Shaping a minibinder against a PepSY-like domain

The target is a beta-lactamase-inhibitor-like PepSY-like domain-containing protein from Pseudomonadota: MKTFLTTVAALTIAIPALAKEEEIMMNEAPDAAVATAQANSQGREFDGVLRQIEQGVLMYEFIGTKVDGLGFAVEVFADGTLWETAEEITMEQVPEIVVAAFNADLPGFLPEIIEKNTREDGTLVVYEFEGQFNGEMTEAEVHEDGSNFSIESDDEG

The starting binder is a helical miniprotein of 66 residues: MRERVIRLLDAAYERDKSRSGHRLVLALRRAYEAGDEEEFAAILEAAKDDPRIEDIVEFYREEVGR

Structure prediction before any mutation:
Amino acid sequence: MKTFLTTVAALTIAIPALAKEEEIMMNEAPDAAVATAQANSQGREFDGVLRQIEQGVLMYEFIGTKVDGLGFAVEVFADGTLWETAEEITMEQVPEIVVAAFNADLPGFLPEIIEKNTREDGTLVVYEFEGQFNGEMTEAEVHEDGSNFSIESDDEG
Amino acid sequence: MRERVIRLLDAAYERDKSRSGHRLVLALRRAYEAGDEEEFAAILEAAKDDPRIEDIVEFYREEVGR
Repeated sequence: MKTFLTTVAALTIAIPALAKEEEIMMNEAPDAAVATAQANSQGREFDGVLRQIEQGVLMYEFIGTKVDGLGFAVEVFADGTLWETAEEITMEQVPEIVVAAFNADLPGFLPEIIEKNTREDGTLVVYEFEGQFNGEMTEAEVHEDGSNFSIESDDEG
Repeated sequence: MRERVIRLLDAAYERDKSRSGHRLVLALRRAYEAGDEEEFAAILEAAKDDPRIEDIVEFYREEVGR
């Protein structure tokens, strides 16, 4: 069972409007999005593509599995603009300053999935922690320098 | 007008660096810079109640849509 980024996209329940996620074939994604995803795959193959609409924003998420069984993904706008690359990692791979910030801001949260996300063509690195917290699926983020803690969860929960 | 929209978008990102806020601001910025008025307006309408972009929604109503 794949335990990575699909859940992240599905958990972005920021609006009661239809946040719809649909698995599609690679050839059903725009050529520009496929090209960008392949350019940012580091030579790895994708095993799934999700078409997502959130807050009126159409995105394509290209998902794969690394040799160690952890996930990776590339998220692209329909016009081929890169939004984010993601690598599932372990807690031991998280910088100490980020761990300290995470534990200080959200004590008692035991993440089930941890991701190193790269945005803005590599100039912004953000660590994302996902899991159940107080009975809700919760996503917390901390920038690589330990700043800008943020949290998003399912209020209906 | 063009520079005003970009400044409002940049300010929105500076106020809220969450994943969903960043994604929303970036999507609006790219649609605006591409001249895709239809996509820009569609995103604004879908997210019009989001407090992170309240000032952009108000500006757009006053200057272009009323």

The site spans several target strands and their loops. It combines a hydrophobic patch (Val57, Met59, Phe77, Trp83) with many acidic residues, including Glu54, Glu75, Asp79, Glu84, Glu141 and Glu152. The binder meets it mainly through helix 2, helped by the preceding loop and helix 3. All structures and changes in binding here come from computation, not experiment. Each round mutates the parent, the best design so far.

What happens when p.His22Asp and p.Ile43Lys enter the binder together? The design ranks far lower. In the parent, His22 of helix 2 rests against the target's Trp83, Arg119 and Glu120, and Ile43 of helix 3 against its Val57. The variant cannot be placed reliably. Either new charge could be unwelcome beside hydrophobic groups, but their effects are not separated.

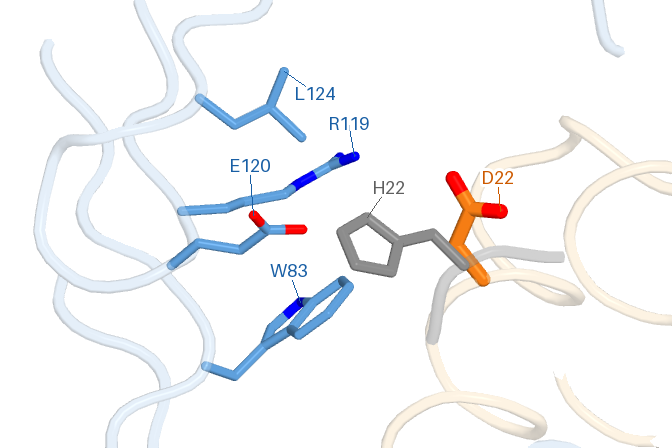
The p.His22Asp site near target Trp83, Arg119 and Glu120, with the old side chain gray, the new one orange and target residues blue. Here and below, any dashes link polar atoms that lie close in one sampled model; the text follows the consensus of the predictions, so the two can differ.

How does p.Leu26Lys, in helix 2, fare? Predicted affinity rises, and this becomes the parent. Like leucine, lysine lies against the target's Phe77 and Trp83, although binder His22 loses touch with target Arg119 and Glu120. Lysine's carbon chain may preserve the packing while its charge suits the acidic surroundings.

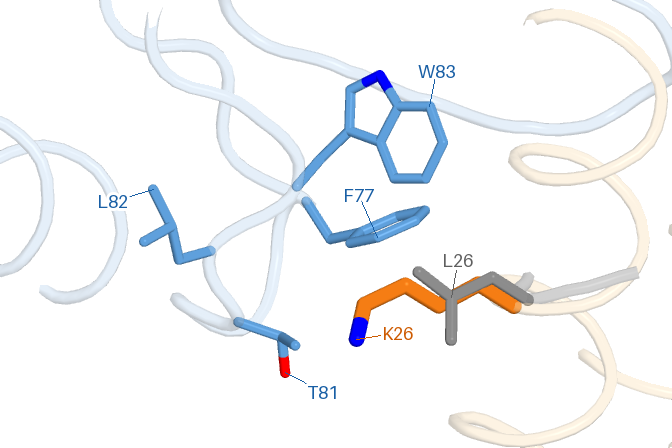
The p.Leu26Lys mutation beside target Phe77 and Trp83.

Does p.Lys17His, in the loop before helix 2, make a difference? The ranking stays about level, so the parent stands. Lysine touches the target's His143 and Asn148, whereas histidine reaches only Asn148. The His143 contact seems dispensable.

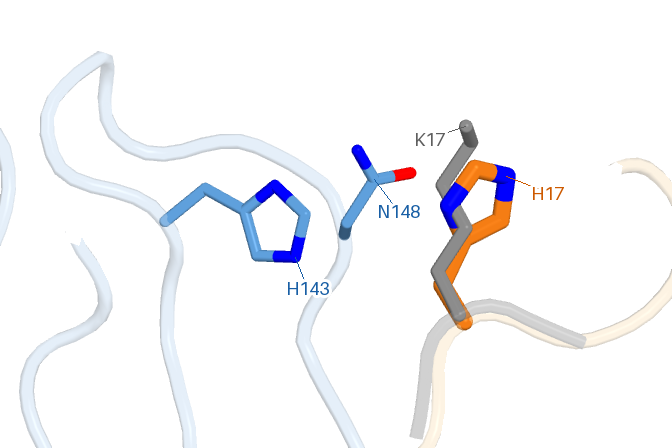
The p.Lys17His mutation with target His143 and Asn148.

What about p.Lys26Gln with p.Ile43Phe? The pair comes out behind in the prediction. Gln26 keeps the contacts with target Phe77 and Trp83, and Phe43 adds target Gly56 to Val57, but binder Tyr13 and Ala46 lose their holds on target Glu120 and Gln55. The missing charge or the bulkier ring could be responsible.

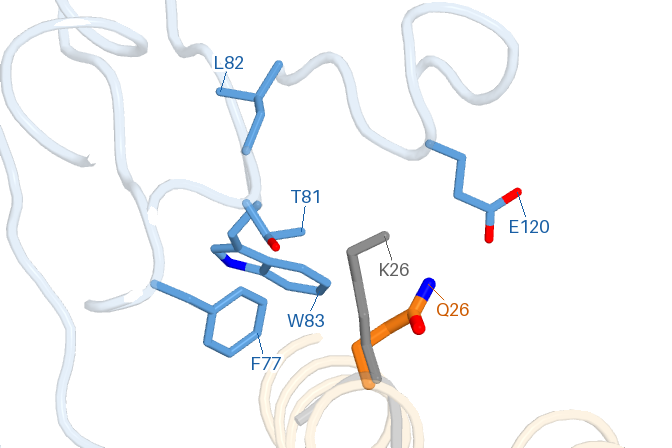
The p.Lys26Gln mutation near target Phe77, Trp83 and Glu120.

And p.His22Phe on its own? By the model, it is much less likely to bind. The parent's histidine sits against target Trp83, while phenylalanine yields no dependable complex. An aromatic ring alone appears insufficient, and histidine's smaller size or polar nitrogens may matter.

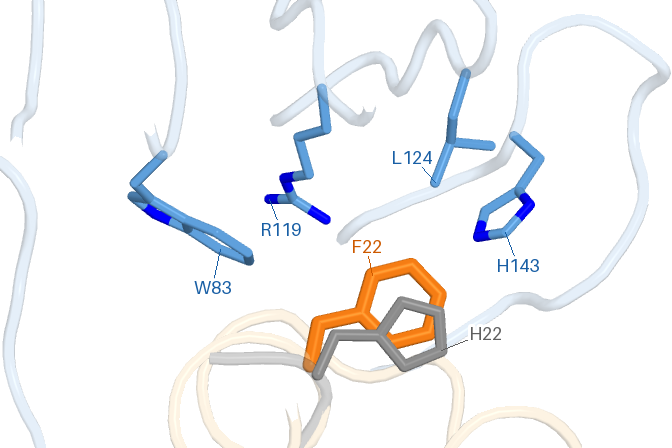
The p.His22Phe mutation among target Trp83, Arg119, Leu124 and His143.

What does p.Ala27Gly do in helix 2? It is predicted to improve binding and joins the parent. Alanine presses on the target's Val57 and Phe77, which glycine only grazes. Meanwhile binder Arg23 gains hydrogen bonds to the backbone of target Glu54 and Val57. Glycine usually costs helix stability, but removing the methyl group may let this helix settle more favorably.

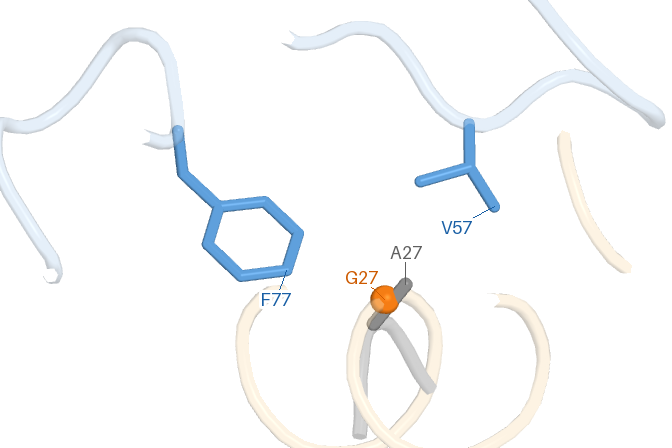
The p.Ala27Gly mutation facing target Val57 and Phe77.

Does a charge reversal in the binder's helix 4, p.Glu54Arg, register? The prediction hardly moves, and the mutation is left behind. Neither side chain keeps contact with the target, so positive charge this far from the interface seems to offer little.

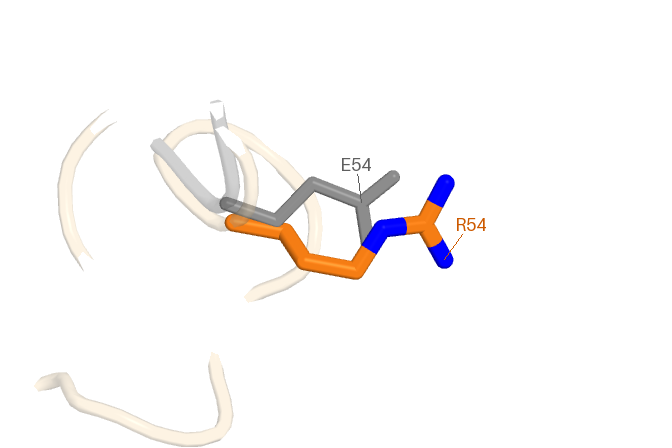
The binder's p.Glu54Arg mutation, with no target residue near enough to draw.

How does p.Lys26Arg compare? It ranks about even with the parent, which keeps lysine. Arginine meets the same target rings, Phe77 and Trp83, consistent with either long, positive side chain suiting this position.

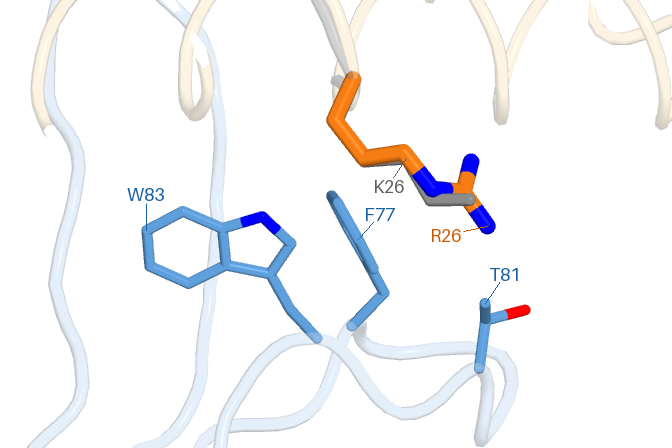
The p.Lys26Arg mutation beside target Phe77, Thr81 and Trp83.

What follows from p.Arg23His, in helix 2? Predicted affinity falls sharply. Arginine lies along the target's Glu54, Val57, Met59 and Trp83 and hydrogen bonds to the backbone of the first two. With histidine, no convincing arrangement emerges. The shorter, mostly neutral ring probably cannot supply the same reach and bonding.

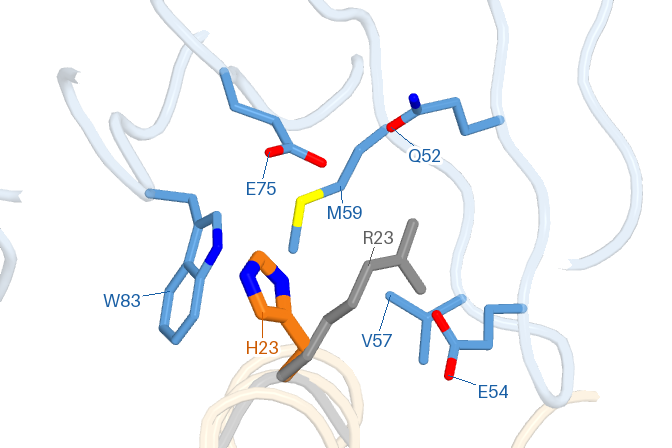
The p.Arg23His variant laid onto the parent's pose, near target Glu54, Val57, Met59 and Trp83.

Where do p.Lys17Arg and p.Arg30His leave the design? It ranks lower. Arg17 retains target Asn148 but not His143. In helix 2, His30 still touches target Phe77 and Thr81, but trades arginine's salt bridge with Asp79 for hydrogen bonds to Asp79 and Thr81. Losing that charge pair is a plausible cause, though neither mutation is tested alone.

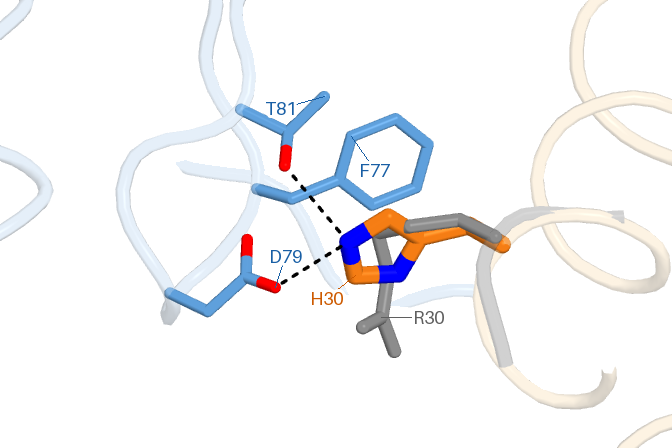
The p.Arg30His mutation with target Phe77, Asp79 and Thr81.

What is the effect of p.Ser18Ala, in the loop before helix 2? It is predicted to impair binding severely. Serine hydrogen bonds to target Glu152, whereas alanine bonds through its backbone to target Asn148. The binder shifts, and although other backbone bonds form, its Arg19 loses the salt bridges to target Glu75 and Glu84. The serine hydroxyl may help hold the loop in register.

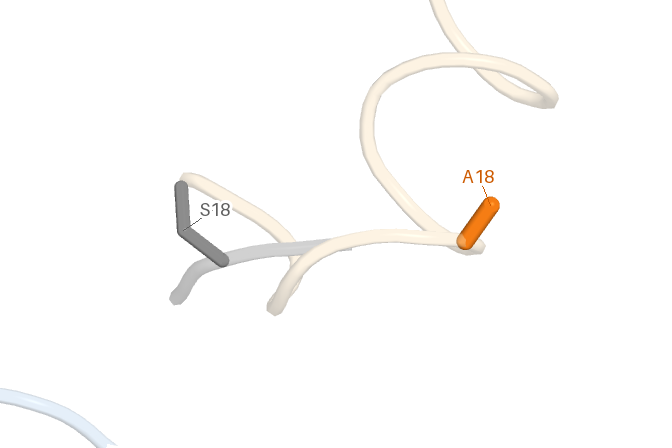
The p.Ser18Ala site with the old binder laid onto the new pose and no target residue near enough to draw.

How is p.Lys26Ile received? Predicted affinity drops. Isoleucine still meets target Phe77 and Trp83, while binder Ala47 parts from target Gln55. Leucine also trails lysine here, which suggests that a long, charged side chain serves better than a purely hydrophobic one.

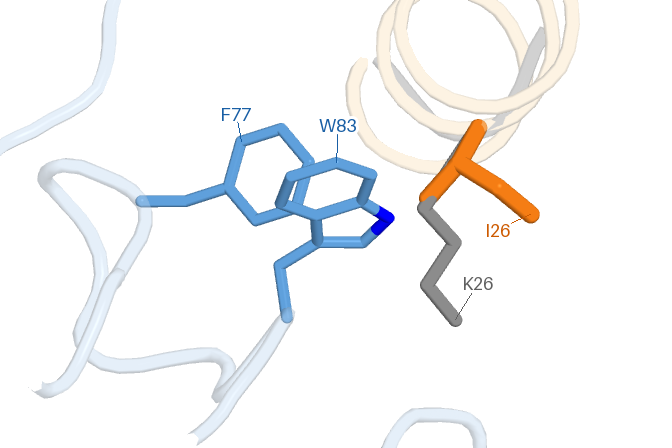
The p.Lys26Ile mutation against target Phe77 and Trp83.

What comes of pairing p.Lys17Arg with p.Leu24Ile? The design falls far behind in the prediction. Arg17 now keeps target His143 and loses Asn148. Ile24 in helix 2 touches target Gln55 as leucine does, but binder Arg23 loses its bond to the backbone of target Glu54. Isoleucine's branching near the backbone might disturb the helix, though Arg17 could also contribute.

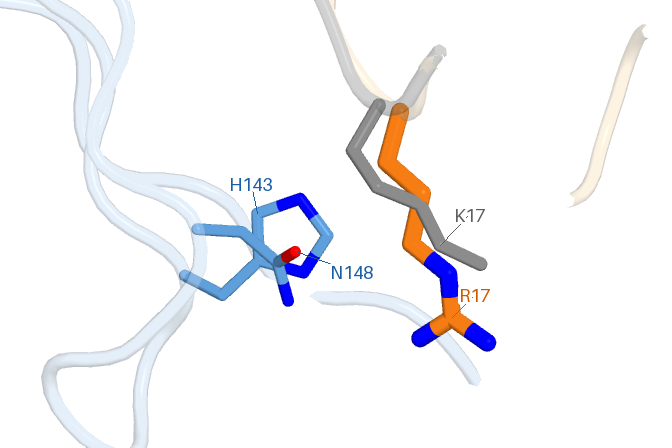
The p.Lys17Arg mutation near target His143 and Asn148.

How does the model treat p.Arg19Asn, early in helix 2? It rates the variant less likely to bind. Asparagine preserves the contacts with target Arg119 and Glu141 but gives up the salt bridges to Glu75 and Glu84. Those attractions apparently outweigh any repulsion between the binder's arginine and target Arg119.

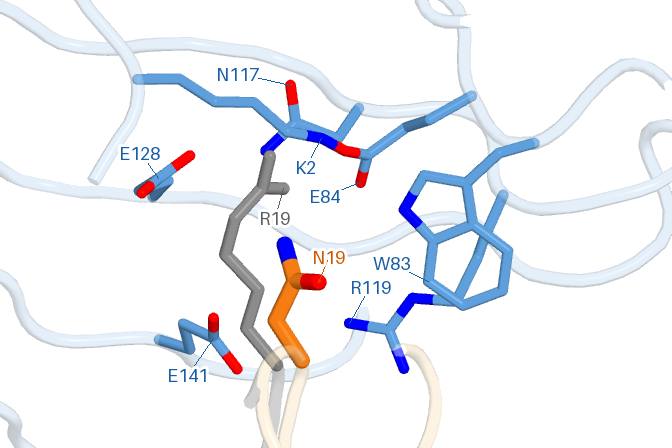
The p.Arg19Asn mutation near target Glu84, Arg119, Glu128 and Glu141.

What does p.Arg23Leu bring? The design ranks lower. Leucine keeps arginine's neighbors and adds target Phe77, but cannot hydrogen bond to the backbone of target Glu54 and Val57. Binder Ala46, Ala47 and Asp50 also let go of target Gln55. Extra hydrophobic contact seems a poor exchange for the polar bonds.

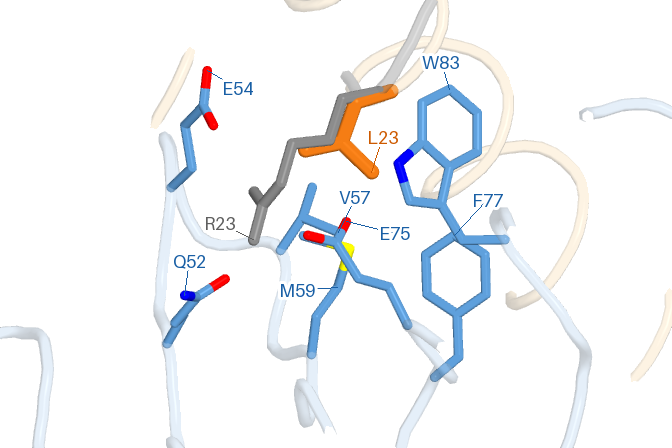
The p.Arg23Leu mutation among target Glu54, Val57, Met59, Phe77 and Trp83.

What about p.Gly21Leu in helix 2 with p.Ile56Val in helix 4? The pair comes out ahead in the prediction, and both pass into the parent. Neither position has lasting contact with the target before or after. Elsewhere, binder His22 gains a hydrogen bond to target Glu120 as binder Tyr13 loses one. The contacts do not explain the gain, which may reflect a steadier binder fold, and neither mutation can be credited alone.

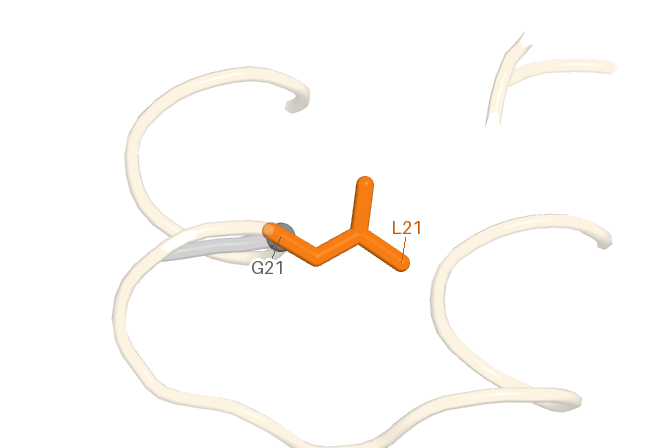
The p.Gly21Leu mutation, with no target residue near enough to draw.

How does p.Arg23Val perform? Predicted affinity falls steeply. Valine still touches target Glu54, Val57 and Met59 and picks up Trp83, but both backbone hydrogen bonds vanish, along with this parent's salt bridge from Arg23 to target Glu54. As with histidine and leucine, occupying the site seems no substitute for arginine's long reach and charged tip.

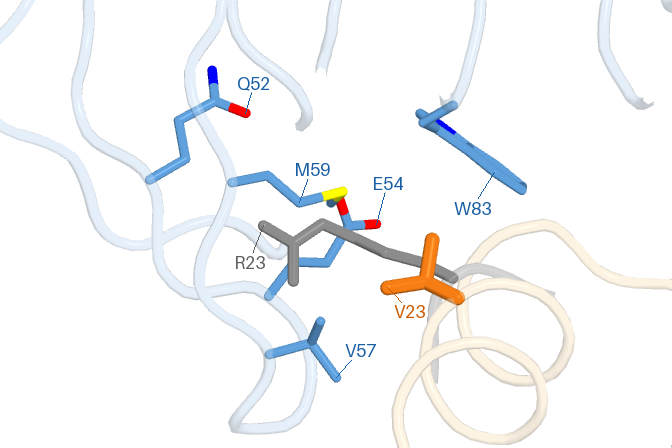
The p.Arg23Val mutation near target Glu54, Val57, Met59 and Trp83.

Does p.Lys17Ser change the picture? It ranks much the same, and lysine stays. Lysine simply rests on target Asn148, while serine adds hydrogen bonds to its side chain and backbone. New bonds at this probably exposed edge may merely replace bonds to water.

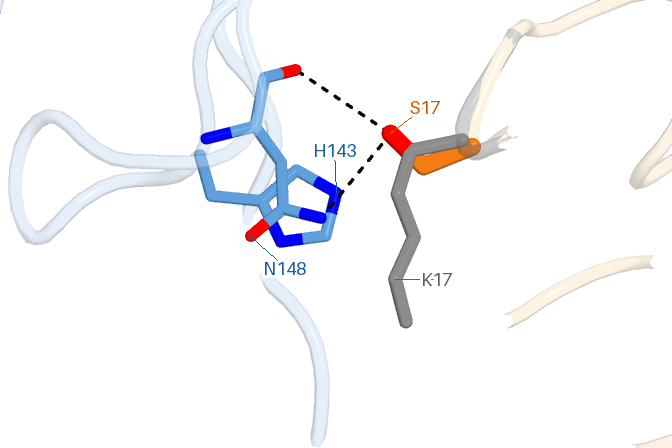
The p.Lys17Ser mutation with target His143 and Asn148.

What happens with p.Gly27Ala and p.Arg30Glu together? The design ranks far lower. The parent's Gly27 skims target Val57 and Phe77, and its Arg30 touches target Phe77 and Thr81 and pairs with Asp79. The variant has no trustworthy placement. Since earlier designs dock with Ala27, repulsion between Glu30 and target Asp79 is the likelier cause, though it is not isolated.

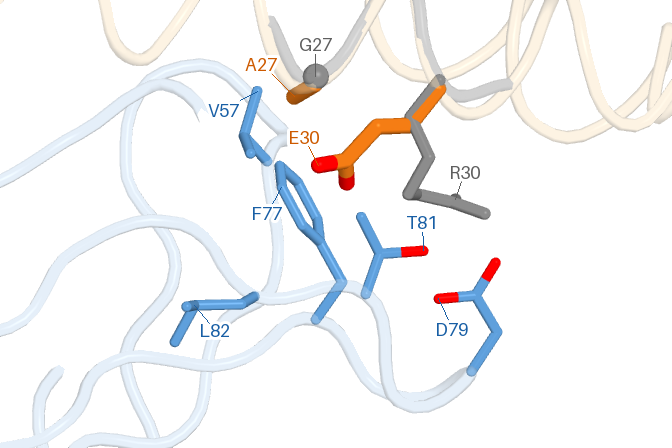
The p.Gly27Ala and p.Arg30Glu variant laid onto the parent's pose, near target Val57, Phe77 and Asp79.

The best design carries p.Gly21Leu, p.Leu26Lys, p.Ala27Gly and p.Ile56Val. It ranks far above the start, with a confidently predicted interface: MRERVIRLLDAAYERDKSRSLHRLVKGLRRAYEAGDEEEFAAILEAAKDDPRIEDVVEFYREEVGR

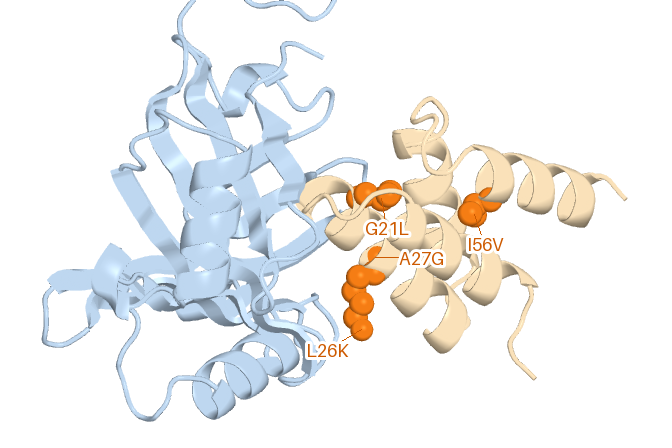
The final complex, with the target pale blue, the binder pale orange and side chains that differ from the start as orange spheres.

So what does this target want? The predictions favor a helix that lays long, positive side chains across its hydrophobic patch and toward the acids around it. Binder Arg19 pairs with target Glu75, Glu84, Glu128 and Glu141. Binder Arg23 pairs with target Glu54 and bonds to the nearby backbone. Lysine or arginine at binder position 26 covers target Phe77 and Trp83, and binder Arg30 reaches target Asp79, though its support comes only from paired mutations.

The predictions also favor the binder's Ser18 near target Glu152, its His22 beside target Trp83, and glycine over alanine at position 27. Leu21 and Val56 are supported only as a pair, and position 17 tolerates histidine or serine. They argue against shortening Arg19 or Arg23, removing the Ser18 hydroxyl, placing phenylalanine at 22 or a purely hydrophobic residue at 26, and, less certainly, introducing acids at 22 or 30.